The target is riboflavin synthase from an unclassified Candidatus Omnitrophota bacterium.

Target sequence: MFTGIIKETGLIKSIKKKAGLWQIGVSVNKLFSDIDKGDSVSVNGVCLTAVDKKQNLVFFDVVKTTLETTNLKRLRISSLVNLEPALRAGDKISGHFVLGHVDCELNIKSISNKGEYFSMAAGYDRKFSSYLVDKGSIAIDGISLTIQELRSSFFAVSIIPYTFEHTNLKTKHAGEWVNAEFDYLLKRR

Starting binder sequence: MMEEYEKEMDEAGLPEEDKEAIKGVMRLAIKFNEEAGDDDPELQREFFRSLFDYFLRQVKFYLNR

Modelled complex:
């Protein structure tokens, strides 16, 4: 269980592909001592289990169904990923409630620098329209963001410069894919 | 604990479907916390209180849309 506030970005250092399973090794610096073997960690909004640690790498197993529904299948060596460790008792919710269960990938239509913020537009399938609310919350690659504009086939989020610079969003371009998790409260209605 | 939360939701005038949504997410959060293995009852109580306050705030926001 997560908040959508990214604590660190990491680099993919290894990808071992086996039948039905990938193992990814992610470089981790600030969070390394905070992540124990067996812990849940959000990687681009995907809840994964840390299965091993060595040197400055944390390793995760990614099953086939997770690869099929998320942008983790698109990872390459040196890809930048967003990291958030699971909530613990006493933690505050600074963003919103994020399960780490990605619903789909969305295609980025545009990223525009507006000076004081960045605007990112993403396309979405109309079957998800009831899960989107103007000024509502959404997790994009595990990042808690607010919908600032909602249209029938796309929405836009505003991204403050701090979030842009301290997440993988600074590496994203139009045509690329981001993981989306819709607000749990909207899915339960 | 859930009895207190339900009373607060009633006092806030939440529709039944929104109360059920909050109850559902609170049960899910309890399940995740049990799997995490945190044993301190006071920290758990504070954590769930904070979660409920957040969910109540979010539902009120969605109702005002």
């Amino acid at each position: 269980m997560f908040t959508g506030i990214i604590k660190e970005t990491g680099l993919i250092k290894s990808i071992k592909k086996k039948a039905g399973l990938w193992q990814i090794g992610v470089s981790v610096n600030k969070l390394f001592s905070d992540i124990d073997k067996g812990d849940s960690v959000s990687v681009n909004g995907v809840c994964l289990t840390a299965v091993d640690k060595k040197q400055n790498l944390v390793f995760f197993d990614v099953v086939k169904t997770t690869l099929e529904t998320t942008n983790l299948k698109r990872l390459r060596i040196s890809s930048l990923v967003n990291l958030e460790p699971a909530l613990r008792a006493g933690d505050k919710i600074s963003g919103h409630f994020v399960l780490g269960h990605v619903d789909c990938e969305l295609n980025i239509k545009s990223i525009s620098n507006k000076g004081e913020y960045f605007s990112m537009a993403a396309g979405y399938d109309r079957k998800f329209s009831s899960y989107l609310v103007d000024k509502g919350s959404i997790a994009i690659d595990g990042i808690s963001l607010t919908i600032q504009e909602l249209r029938s086939s796309f929405f836009a989020v505003s991204i403050i410069p701090y979030t842009f610079e301290h997440t993988n969003l600074k590496t994203k371009h139009a045509g690329e894919w981001v993981n989306a998790e819709f607000d749990y409260l909207l899915k339960r209605r | 604990m859930m009895e207190e939360y339900e009373k607060e939701m009633d006092e806030a005038g939440l529709p039944e479907e929104d109360k059920e949504a909050i109850k559902g997410v609170m049960r899910l959060a309890i399940k995740f916390n049990e799997e995490a293995g945190d044993d301190d009852p006071e920290l758990q109580r504070e954590f769930f209180r904070s979660l409920f306050d957040y969910f109540l705030r979010q539902v009120k926001f969605y109702l005002n849309r």

All structures and outcomes here are computed, not measured, and come from assessing the interface in predicted complexes.

What happens when the binder takes Glu20→Trp and Phe47→Val? Glu20 only grazes the target's Arg188, while Phe47, on the binder's third helix, rests against the target's Met1, Leu87 and Ala89. Computed binding goes down, and the candidate has no reliable docked position. Valine may be too short to fill the ring's place, though the tryptophan could also be responsible.

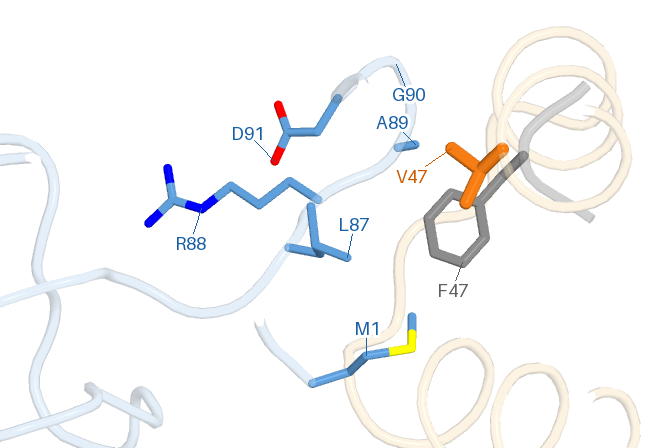
Phe47→Val near the target's Met1, Leu87 and Ala89, with the old side chain gray, the new one orange and target residues blue. These views use one predicted model apiece and draw its polar contacts as dashes; the text goes by what most predictions agree on, which may be fewer bonds.

How does the binder fare with Gly24→Glu and Tyr54→Gln? Gly24, on the second helix, hardly reaches the target's Tyr184 and Arg188. Tyr54 lies against the target's Ile93, His96 and Phe97, hydrogen-bonding to the Phe97 backbone. This candidate is predicted to boost binding and becomes the parent sequence. Glu24 forms a salt bridge with Arg188 and hydrogen-bonds to Tyr184, while Gln54 bonds to the target's Gly95 backbone. Binder Tyr62 also gains a hydrogen bond to the target's Ser137 backbone. These polar pairings probably help, but the credit cannot be divided between the changes.

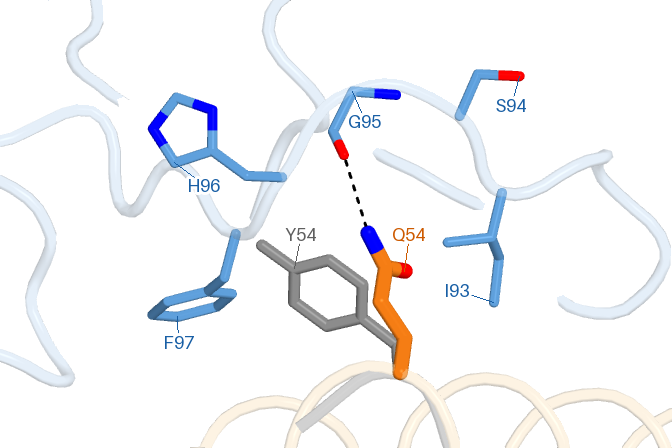
Tyr54→Gln beside the target's Ile93, Gly95, His96 and Phe97.

What follows from Val25→Ala with Tyr62→His? Binder Val25 touches the target's Phe97 and Tyr184. Tyr62, late in the third helix, nestles among the target's Val133, Gly136, Asp183 and Leu186, hydrogen-bonding to Asp183 and the Ser137 backbone. The pair underperforms in silico. Ala25 keeps the same neighbors, but His62 retains only Val133 and Leu186, suggesting that the shorter ring cannot reach tyrosine's polar partners.

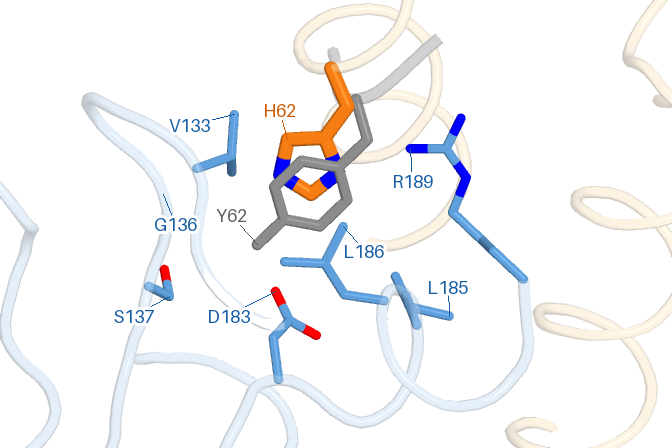
Tyr62→His amid the target's Val133, Ser137, Asp183 and Leu186.

Where do Asp18→Glu, Val59→Leu and Phe61→Ala lead? In the parent sequence, Asp18 brushes the target's Arg189, Val59 meets its Leu185, and Phe61 leans on its Lys135. The calculation disfavors the candidate and cannot place it with confidence. Removing the ring that covers the lysine's hydrocarbon stem is one plausible cost.

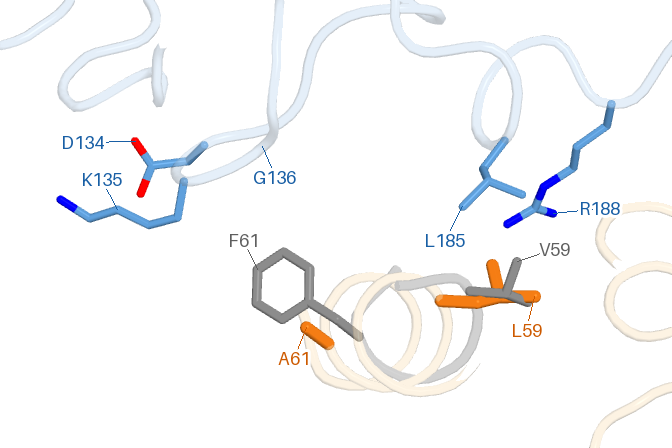
Phe61→Ala and Val59→Leu near the target's Lys135 and Leu185.

What about Asp38→Ser, Leu43→Trp and Leu51→Thr? Asp38, in a binder loop, and Leu43 both skim the target's Ala89, with Leu43 also near its Gly90. Leu51 sits against the target's Met1 and Ile93. Together the changes are predicted to diminish binding, and no dependable complex emerges. Threonine may suit that greasy patch poorly, or tryptophan may crowd the target's loop.

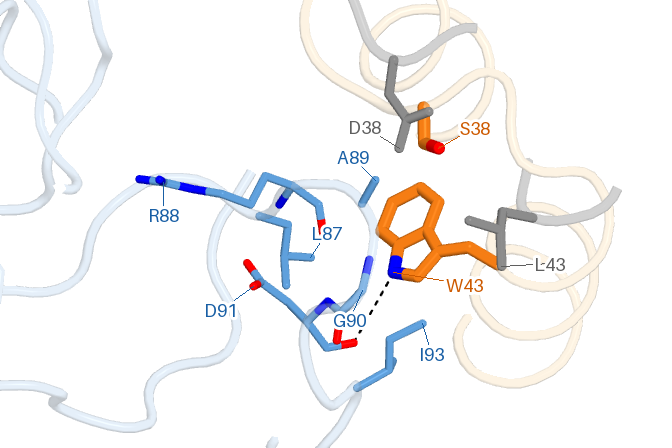
Leu43→Trp and Asp38→Ser by the target's Ala89 and Gly90.

How do Glu24→Phe, Tyr62→Phe and Leu63→Val play out? Binder Glu24 pairs with the target's Tyr184 and Arg188, Tyr62 bonds to its Ser137 and Asp183, and Leu63 scarcely meets its Arg189. Computed binding goes down sharply, leaving the binder's position uncertain. Phenylalanine supplies neither glutamate's charge nor tyrosine's hydroxyl, so the candidate probably loses polar anchors on both helices.

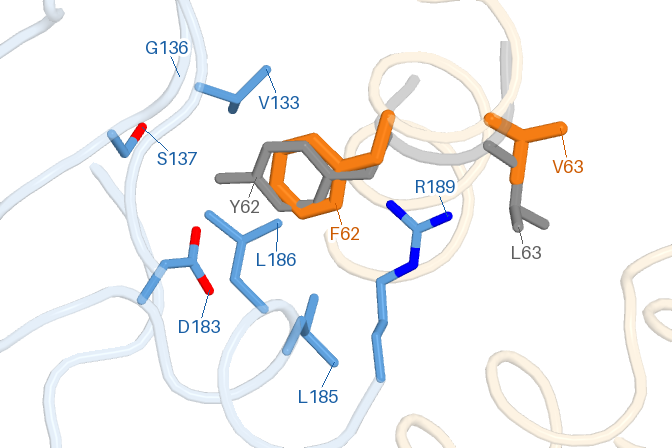
Tyr62→Phe and Leu63→Val near the target's Ser137, Asp183 and Arg189.

What do Glu24→Gly and Tyr62→Met do? These binder positions again start with the salt bridge to the target's Arg188 and the hydrogen bonds to its Ser137 and Asp183. The candidate is disfavored by the calculation, with no trustworthy pose. Neither replacement can reproduce those interactions, and glycine may also loosen the helix.

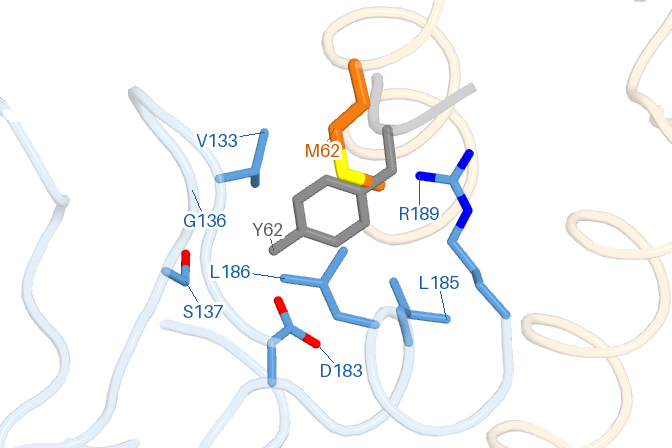
Tyr62→Met near the target's Val133, Ser137 and Asp183.

What comes of Ala21→Thr, Glu24→Gln and Phe32→Ile, all on the binder's second helix? Ala21 touches the target's Arg188, Glu24 engages that arginine and Tyr184, and Phe32 covers the target's Met1. Computed binding stays about level, and the parent sequence is kept. Thr21 extends to the target's Tyr184 and Leu185, while Gln24 and Ile32 barely reach their partners. Gains may offset losses, and the Glu24 salt bridge appears dispensable in this combination.

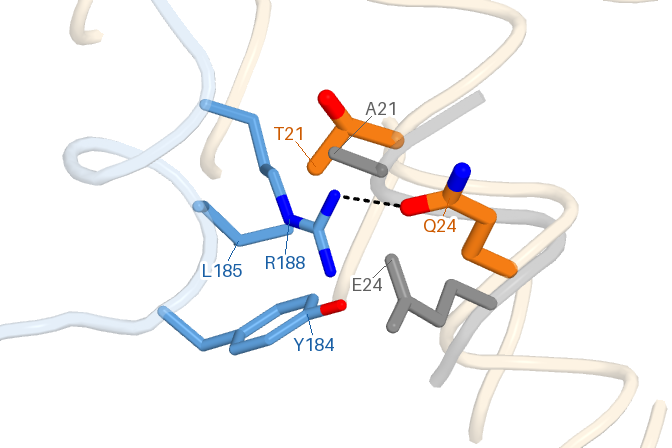
Ala21→Thr and Glu24→Gln facing the target's Tyr184, Leu185 and Arg188.

What is the effect of Phe61→Tyr alone? The binder's phenylalanine lies along the target's Lys135. Adding the hydroxyl is predicted to diminish binding. Yet Tyr61 keeps the lysine contact and gains a hydrogen bond to the target's Asp134 backbone, so the contacts do not explain the result. An extra hydrogen bond need not be a net gain, since its partners must first give up water.

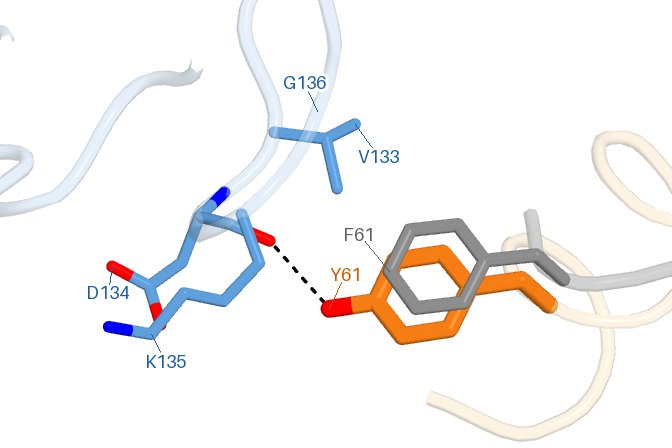
Phe61→Tyr beside the target's Asp134 and Lys135.

How does the binder respond to Phe47→Ile and Phe55→Gly? Phe47 now contacts the target's Leu87, Ala89 and Ile93, and Phe55 its Phe97 and Leu185. The candidate underperforms in silico and finds no convincing placement. Losing both rings probably hollows out the hydrophobic face of the third helix, which glycine may also destabilize.

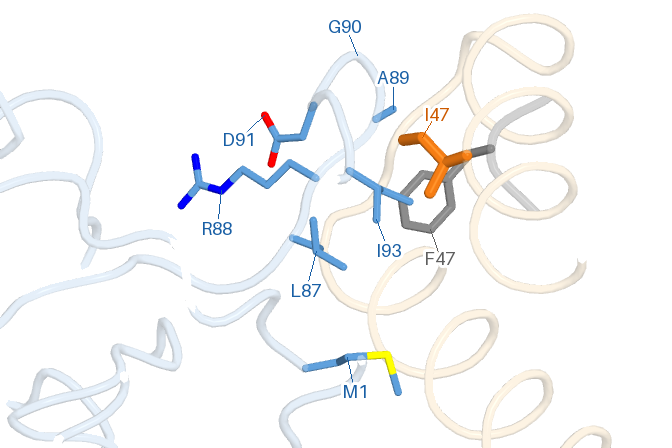
Phe47→Ile near the target's Leu87, Ala89 and Ile93.

What results from Leu43→Asp, Gln58→Leu and Phe61→Arg? Binder Leu43 lightly touches the target's Ala89 and Gly90, Gln58 rests on its Leu185, and Phe61 on its Lys135. The calculation strongly disfavors this set and yields no reliable arrangement. Arginine could repel the lysine, and aspartate brings charge to a largely nonpolar spot, but neither is tested alone.

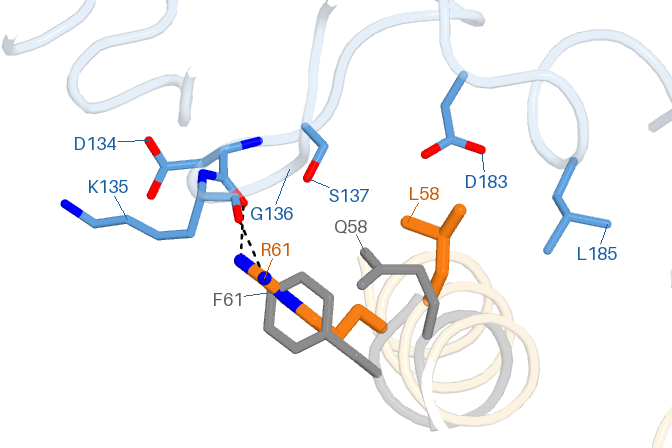
Gln58→Leu and Phe61→Arg near the target's Leu185 and Lys135.

What do Asn33→Phe, Gln44→Lys and Arg65→Gln bring? Binder Asn33 hydrogen-bonds to the target's Ala89 backbone, and Gln44 just brushes that alanine. Arg65, at the binder's end, touches the target's Val133 and bonds to its Asp134 backbone. Computed binding goes up, and all three changes enter the parent sequence. Phe33 spreads over the target's Leu87, Arg88 and Ala89, while Lys44 remains marginal and Gln65 keeps only Val133. The ring's broader coverage is the likeliest benefit, apparently outweighing the lost hydrogen bonds, though it is not isolated.

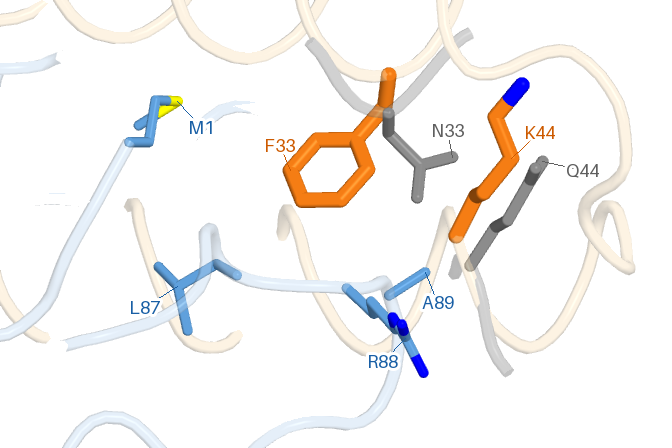
Asn33→Phe and Gln44→Lys by the target's Leu87, Arg88 and Ala89.

Where does the binder stand after Glu17→Asp, Glu24→Ala and Tyr62→Phe? Glu17 touches the target's Arg189, Glu24 now simply rests on its Tyr184, and Tyr62 still bonds to its Ser137 and Asp183. These changes are predicted to diminish binding. Asp17 and Ala24 make no lasting contact. Phe62 lies against the target's Val133, Leu186 and Arg189 without the hydrogen bonds. Shorter side chains and the missing hydroxyl may each contribute.

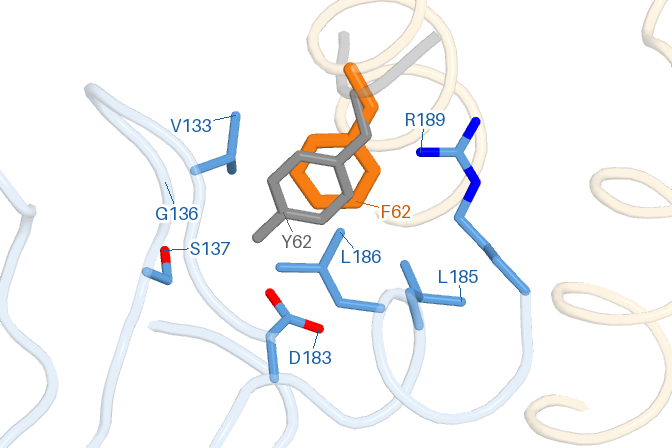
Tyr62→Phe among the target's Val133, Asp183, Leu186 and Arg189.

What happens with Val25→Ile and Phe55→Leu? Binder Val25 contacts the target's Phe97 and Tyr184, while Phe55 contacts its Phe97 and Leu185. The candidate outperforms the parent sequence in silico and replaces it. Ile25 adds Leu185 to valine's partners, and Leu55 keeps Leu185 but leaves Phe97. One side chain grows as the other shrinks, which may give a closer fit over the same hydrophobic patch.

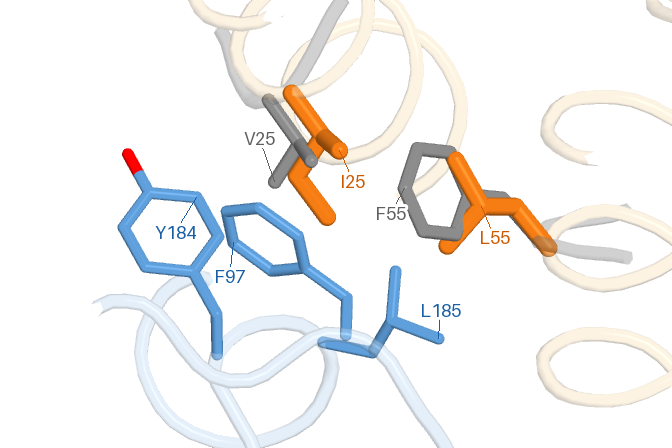
Val25→Ile and Phe55→Leu against the target's Phe97, Tyr184 and Leu185.

How do Phe33→Asn, Gln54→Tyr and Tyr62→Phe turn out? Binder Phe33 covers the target's Leu87 through Ala89, Gln54 touches its Ile93 and bonds to its Gly95 backbone, and Tyr62 bonds to its Ser137 and Asp183. Computed binding goes down steeply. Asn33 hardly reaches Ala89, Tyr54 rests only on the target's His96, and Phe62 keeps most of the packing but no hydrogen bonds. The drop probably reflects several sites weakening together.

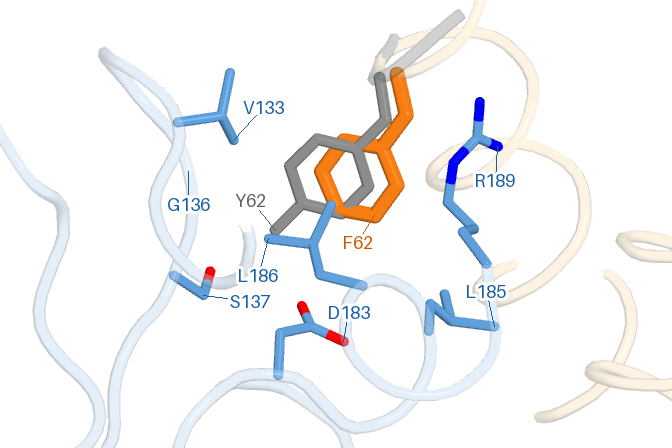
Tyr62→Phe near the target's Ser137, Asp183, Leu185 and Leu186.

What does Phe32→Glu do by itself? The binder's ring sits against the target's Met1 and Ala86. The change is favored by the calculation and joins the parent sequence. Glu32 still packs against Met1 and now hydrogen-bonds to its backbone, while binder Asp38 gains contact with the target's Arg88. A carboxylate plausibly suits the start of the target chain, where a free amino group would carry positive charge.

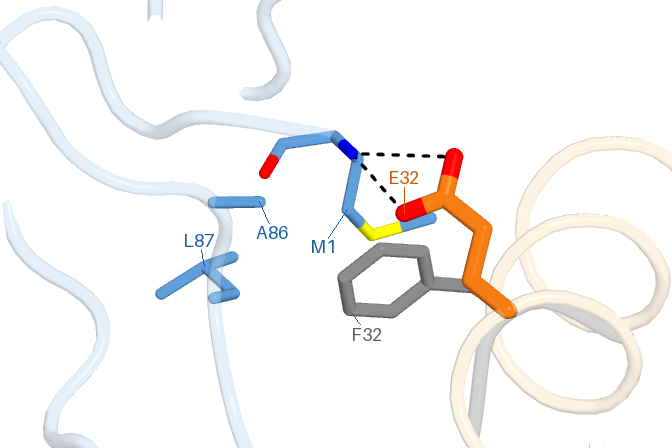
Phe32→Glu beside the target's Met1, Ala86 and Leu87.

And what of Tyr62→Glu alone? The binder's tyrosine fits among the target's Val133, Gly136, Asp183, Leu185 and Leu186, bonding to Asp183 and the Ser137 backbone. The change is predicted to diminish binding greatly. Glu62 only skims the target's Val133, Asp134, Lys135 and Ser137, and distant binder Asp38 loses its hold on the target's Arg88 and Ala89. Glutamate lacks the ring and may be repelled by Asp183, apparently shifting the whole binder.

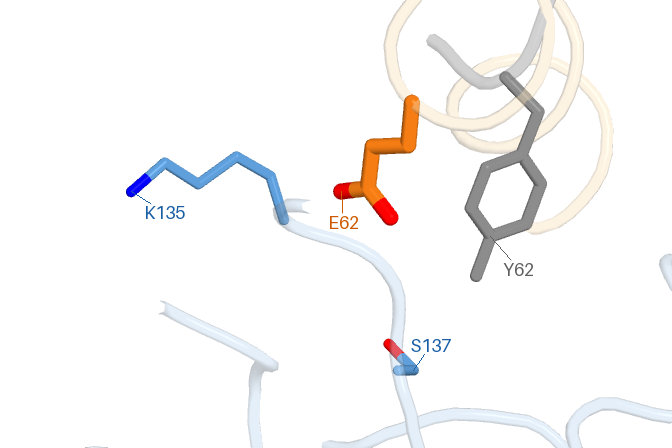
Tyr62→Glu near the target's Lys135 and Ser137, with the old binder laid onto the new pose.

What is the verdict on Asp18→Glu with Tyr62→Met? Binder Asp18 now forms a salt bridge with the target's Arg189, and Tyr62 occupies its usual site by the target's Ser137 and Asp183. This candidate underperforms in silico by a wide margin. Glu18 loses the bridge, Met62 keeps only the target's Leu185 and Leu186, and binder Asp38 again lets go of the target's loop. Matching charge or hydrophobicity seems insufficient without the same shape and hydrogen bonding.

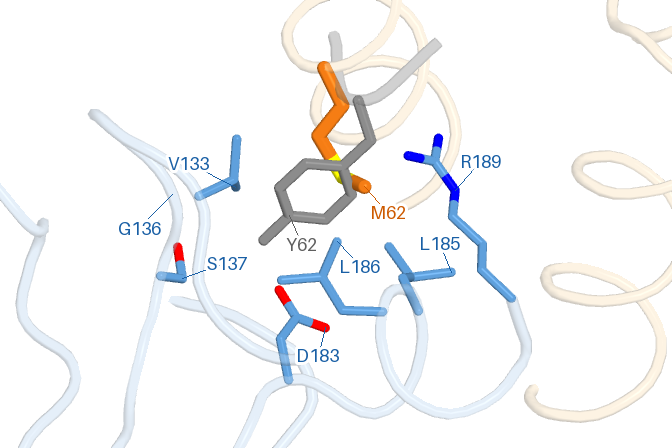
Tyr62→Met near the target's Ser137, Asp183, Leu185 and Leu186.

The best design overall carries Gly24→Glu, Val25→Ile, Phe32→Glu, Asn33→Phe, Gln44→Lys, Tyr54→Gln, Phe55→Leu and Arg65→Gln. It far outperforms the starting binder in silico, with a confidently predicted interface.

Final binder sequence: MMEEYEKEMDEAGLPEEDKEAIKEIMRLAIKEFEEAGDDDPELKREFFRSLFDQLLRQVKFYLNQ

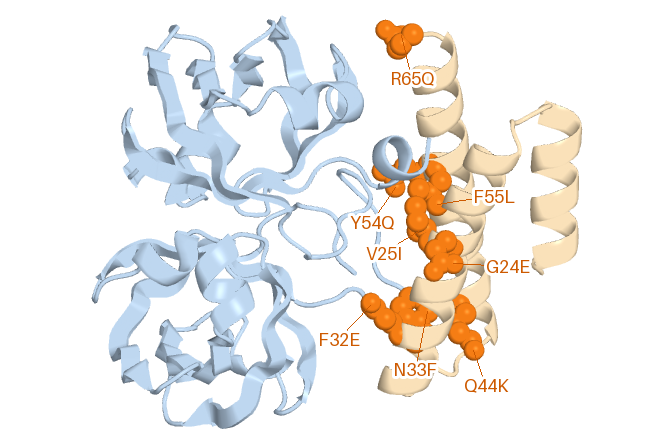
The final complex, with the target pale blue, the binder pale orange and side chains that differ from the start as orange spheres.

Above all, the predictions favor tyrosine at binder position 62, its ring packed among the target's Val133, Leu185 and Leu186 and its hydroxyl able to bond to Asp183 and Ser137. Every candidate replacing it is disfavored, although only glutamate is tested alone.

They also favor a hydrophobic center, with binder Ile25, Leu55 and Val59 around the target's Leu185, and Phe47 and Leu51 against its Ile93. Phenylalanine suits binder position 33, over the target's Arg88 and Ala89, and position 61, along its Lys135, where even tyrosine is disfavored.

Around that center, the calculation prefers well-placed polar groups: binder Glu32 at the target's Met1 backbone, Gln54 at its Gly95 backbone, and Asp18 and Asp38 paired with its Arg189 and Arg88, respectively. The Glu24 salt bridge seems less essential, as it does not persist in the final model. The predictions argue against giving up Tyr62 or Phe61 and, less certainly because other changes come along, against shrinking Phe47 or stripping the hydrophobic side chain from binder position 51 or 55.